User: My target is a helicase, possibly just one domain: MKFRFLLWMLGLLMARASRNNPAFQQQLAGKDLTFQLQTADGKVARHFVVNDQRIRSASGTVAEPAFAIVFRDAAFGFDTLQAKNNQLAFMKGIQDKDIQIKGNPALVIWFQGLVKYLKPRKKTA

The starting design is a 90-residue minibinder: HSEEELEAELEEEFFRRFPEENAPELERIFSLHEEQVRLVAEAERAGGEEGERLEAQADAVADEFERAFKEFFNKNERLWERAMAELRAQ

How does it sit?

Advisor: Two binder helices cover the target's hydrophobic F5, W8, M9, L12 and L13. Acidic binder side chains pair with target R4, R16, R121 and K122. All structures and binding effects here are computed, not measured.

User: Binder F30 touches target L12, L13 and R16; binder E77, target M1, K2 and F5; and binder W80, target F5 and W8. Does F30S+E77R+W80F hold on as well as before?

Advisor: No, it is predicted to hold far less well, with no reliable binding pose. Lost hydrophobic bulk or charge repulsion near target K2 could contribute.

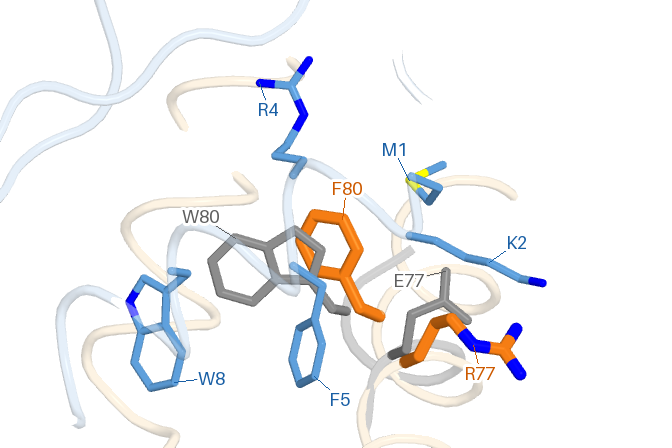
E77R and W80F beside target M1, K2, R4, F5 and W8, with old side chains gray, new ones orange and target residues blue. Throughout, dashed lines are the polar contacts of just the one model drawn; the discussion ignores those that don't recur across predictions.

User: Binder L6 makes no lasting target contact. What would you expect from L6E?

Advisor: Probably weaker binding. The glutamate makes no lasting contact either, so the interface offers no explanation.

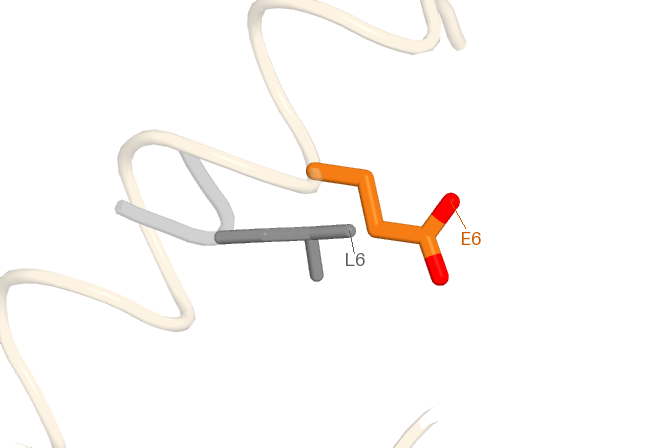
L6E, with the old binder overlaid on the new pose and no target residue close enough to draw.

User: Binder F72 rests against target M9. What does F72L do to affinity?

Advisor: It raises predicted affinity. Leucine touches target F5 and M9, while binder F18 and L26 gain hydrophobic contacts. The smaller side chain may let the helices settle closer. This becomes the current lead.

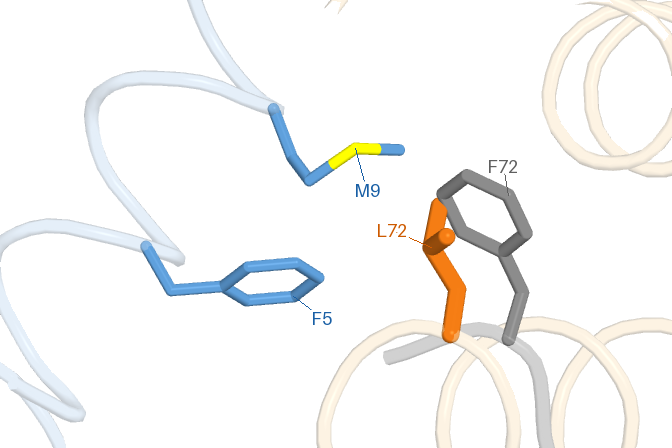
F72L with target F5 and M9.

User: Binder Q36 touches target P120 and hydrogen-bonds to target R121's backbone. Before I order Q36Y, does it hurt?

Advisor: Yes, predicted binding suffers. Tyrosine keeps both interactions, but binder A62 loses target K122. Perhaps the ring fits awkwardly against this loop.

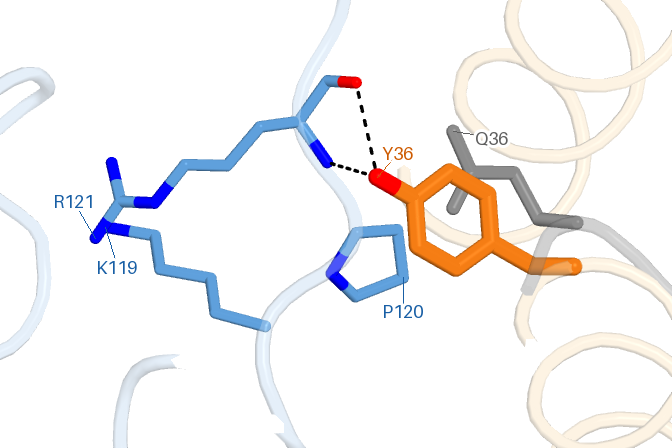
Q36Y with target K119, P120 and R121.

User: Binder F18 contacts target F5, W8 and M9. Does F18M make a weaker binder?

Advisor: Stronger, in fact, by prediction. Methionine keeps target F5 and W8, and binder E12 gains a salt bridge to target R4. A flexible chain may fit between these rings more easily. The current lead now carries F72L+F18M.

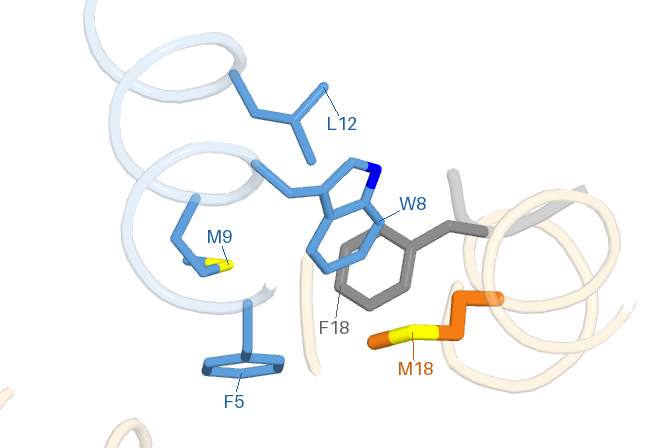
F18M with target F5, W8, M9 and L12.

User: Binder P19 touches target W8, binder F30 covers target L12, L13 and R16, and binder Q36 meets target P120 and R121. Does P19M+F30W+Q36Y compromise recognition?

Advisor: Yes, severely, in the prediction. Those contacts persist and methionine adds target L12, but the salt bridge from binder E12 to target R4 disappears. Q36Y was already unfavorable alone; the others' shares are unclear.

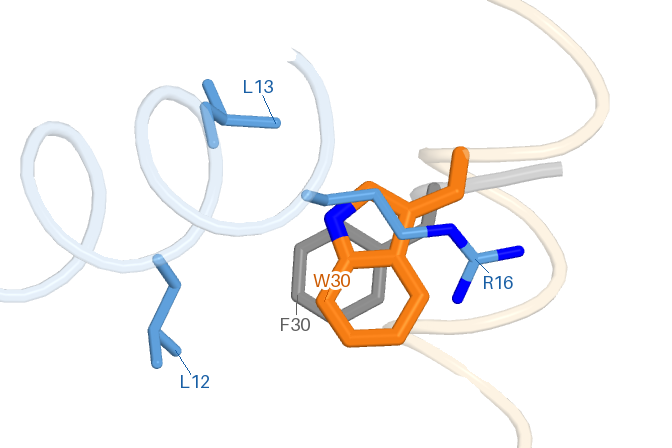
F30W with target L12, L13 and R16.

User: Binder F15 contacts target M1, R4, F5 and W8, binder V37 grazes target N21, and binder E77 pairs with target K2. Does F15L+V37I+E77I hold on as well?

Advisor: Yes, and it is predicted to hold better. Leucine keeps all four partners, binder I37 also brushes target Y117, and binder I77 rests on target M1. Aliphatic packing around the target's N-terminus may help, though no mutation can be credited individually. All three join the current lead.

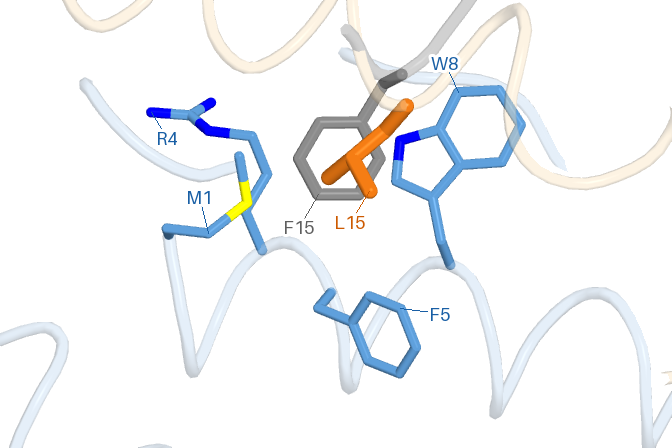
F15L with target M1, R4, F5 and W8.

User: Binder E34 salt-bridges target R16 and hydrogen-bonds to target N20. What should E34D do?

Advisor: Probably weaken binding. Aspartate keeps the salt bridge but loses the hydrogen bond, apparently being too short to serve both partners. Binder E27 also loses its bridge to target R16.

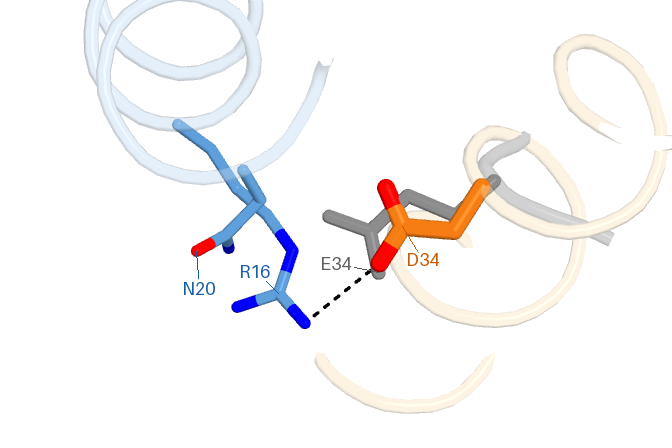
E34D with target R16 and N20.

User: Binder E12 bonds with target R4, W8 and S59; binder F30 covers target L12, L13 and R16; binder L72 touches target F5 and M9. What does E12Q+F30Y+L72E do to affinity?

Advisor: It sharply lowers predicted affinity. Glutamine makes no stable contact, tyrosine keeps the same partners, and glutamate loses target M9. Removing a salt bridge and putting charge on a hydrophobic patch are both plausible causes.

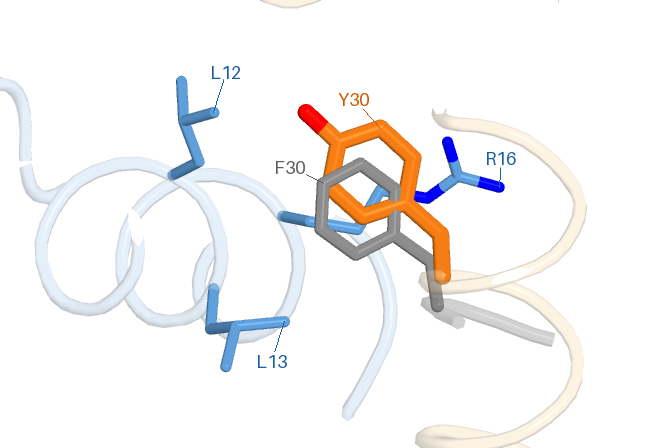
F30Y with target L12, L13 and R16.

User: Binder E4 pairs with target K43, binder E12 with target R4, W8 and S59, and binder E34 with target R16 and N20. Does E4A+E12V+E34D hurt?

Advisor: Yes, predicted binding suffers badly. Alanine and valine make no lasting contacts, and aspartate again misses target N20. Stripping away several polar links may explain it.

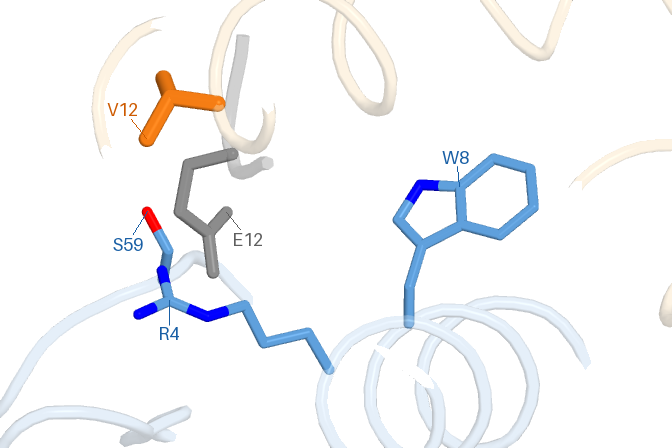
E12V with target R4, W8 and S59.

User: Binder E66 has no consistent target partner. Is E66V a weaker binder?

Advisor: Not weaker, just about equivalent in the prediction. Valine only skims target P120, probably too lightly to matter. The current lead stays.

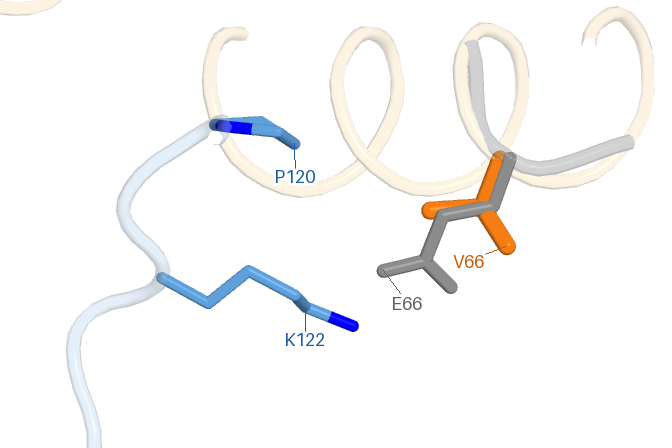
E66V with target P120 and K122.

User: Does E4A alone, at the binder's salt bridge to target K43, compromise recognition?

Advisor: No, predicted recognition is essentially unaffected. Alanine hardly reaches target K43, so that bridge seems dispensable, and the earlier triple mutant probably suffered mainly from E12V+E34D. The current lead keeps E4.

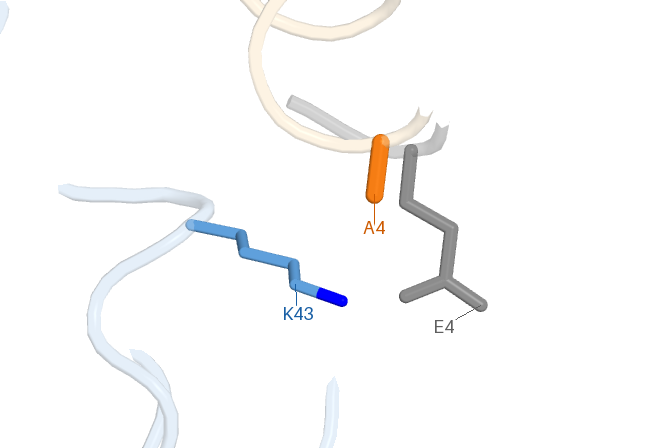
E4A with target K43.

User: Binder F73 lies against target K2, F5 and F78. Does F73M hold on as well?

Advisor: No, its predicted hold is far weaker. Methionine reaches the same residues, but may lack the flat surface that suits two target phenylalanines. Binder E12 also loses its hydrogen bond to target W8.

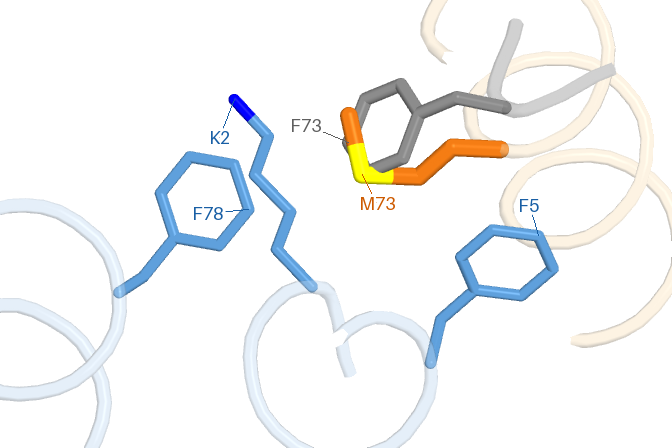
F73M with target K2, F5 and F78.

User: Binder L26 touches target M9 and L12. What would you expect from L26I?

Advisor: Probably much weaker binding. Isoleucine keeps target L12 but trades M9 for W8, and binder P19 loses target L12. Branching nearer the backbone may disturb the packing.

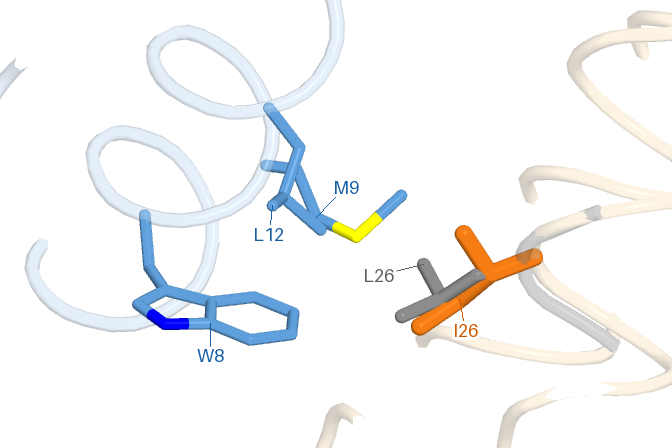
L26I with target W8, M9 and L12.

User: Binder F69 meets target L6 and M9. What does F69V do to affinity?

Advisor: It greatly lowers predicted affinity. Valine has no lasting target contact and is probably too short to fill the ring's space.

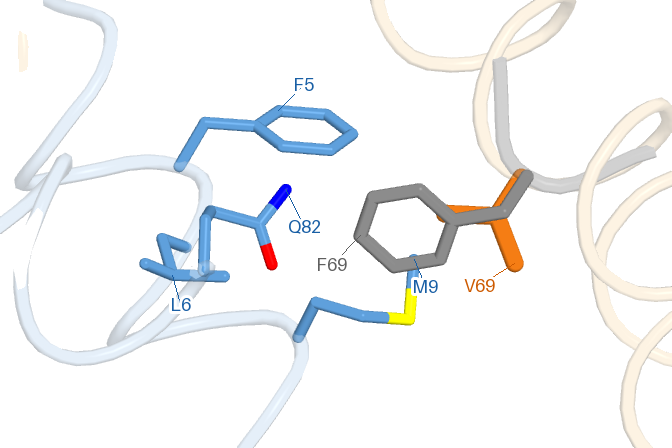
F69V with target F5, L6, M9 and Q82.

User: Binder E12 bonds with target R4, W8 and S59, binder M18 touches target F5, and binder I37 brushes target N21 and Y117. Does E12I+M18F+I37V hurt?

Advisor: Yes, predicted binding suffers greatly. Isoleucine loses the glutamate's contacts, and valine skims only target N21. Phenylalanine reaches target F5, W8 and M9, yet undoes an earlier favorable mutation. The loss cannot be pinned on one change.

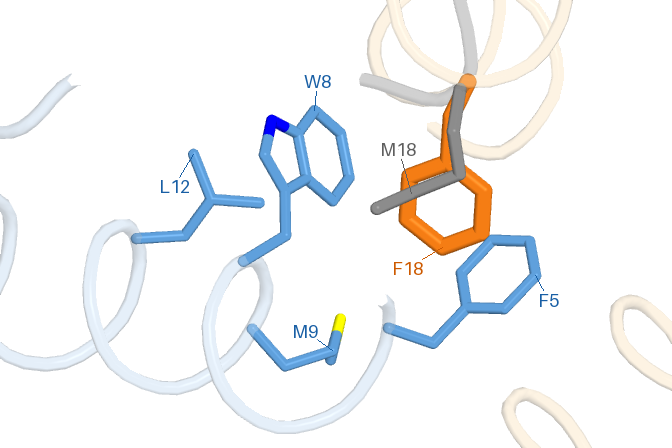
M18F with target F5, W8, M9 and L12.

User: Which design comes out best, and what does this target want?

Advisor: F15L+F18M+V37I+F72L+E77I, predicted to bind far better than the start, with a confidently modelled interface: HSEEELEAELEEEFLRRMPEENAPELERIFSLHEEQIRLVAEAERAGGEEGERLEAQADAVADEFERAFKELFNKNIRLWERAMAELRAQ

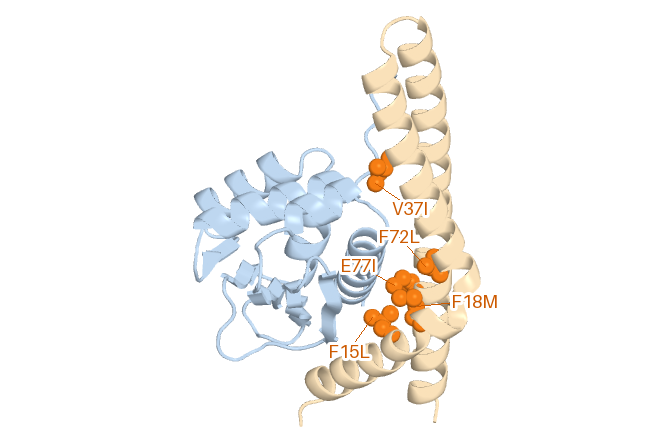
The final complex, with the target pale blue, the binder pale orange and side chains that differ from the start as orange spheres.

The predictions favor well-fitted hydrophobic packing along the target's first helix. On the binder, that means methionine at 18, leucine at 26 and 72, and phenylalanine at 69 and 73. Binder L15, I37 and I77 are supported only as a group. Binder F30 seems worth keeping, though it was never changed alone.

Around that patch, they favor binder E34 for target R16 and N20, and binder Q36 against the target's P120 loop. Binder E12, facing target R4, also looks valuable, though its replacements always came with other mutations. Binder positions 4 and 66 tolerate the substitutions tried.

They argue against shortening binder E34 or F69, swapping L26 for isoleucine or F73 for methionine, putting tyrosine at 36, and adding charge at 6 or, less certainly, 72.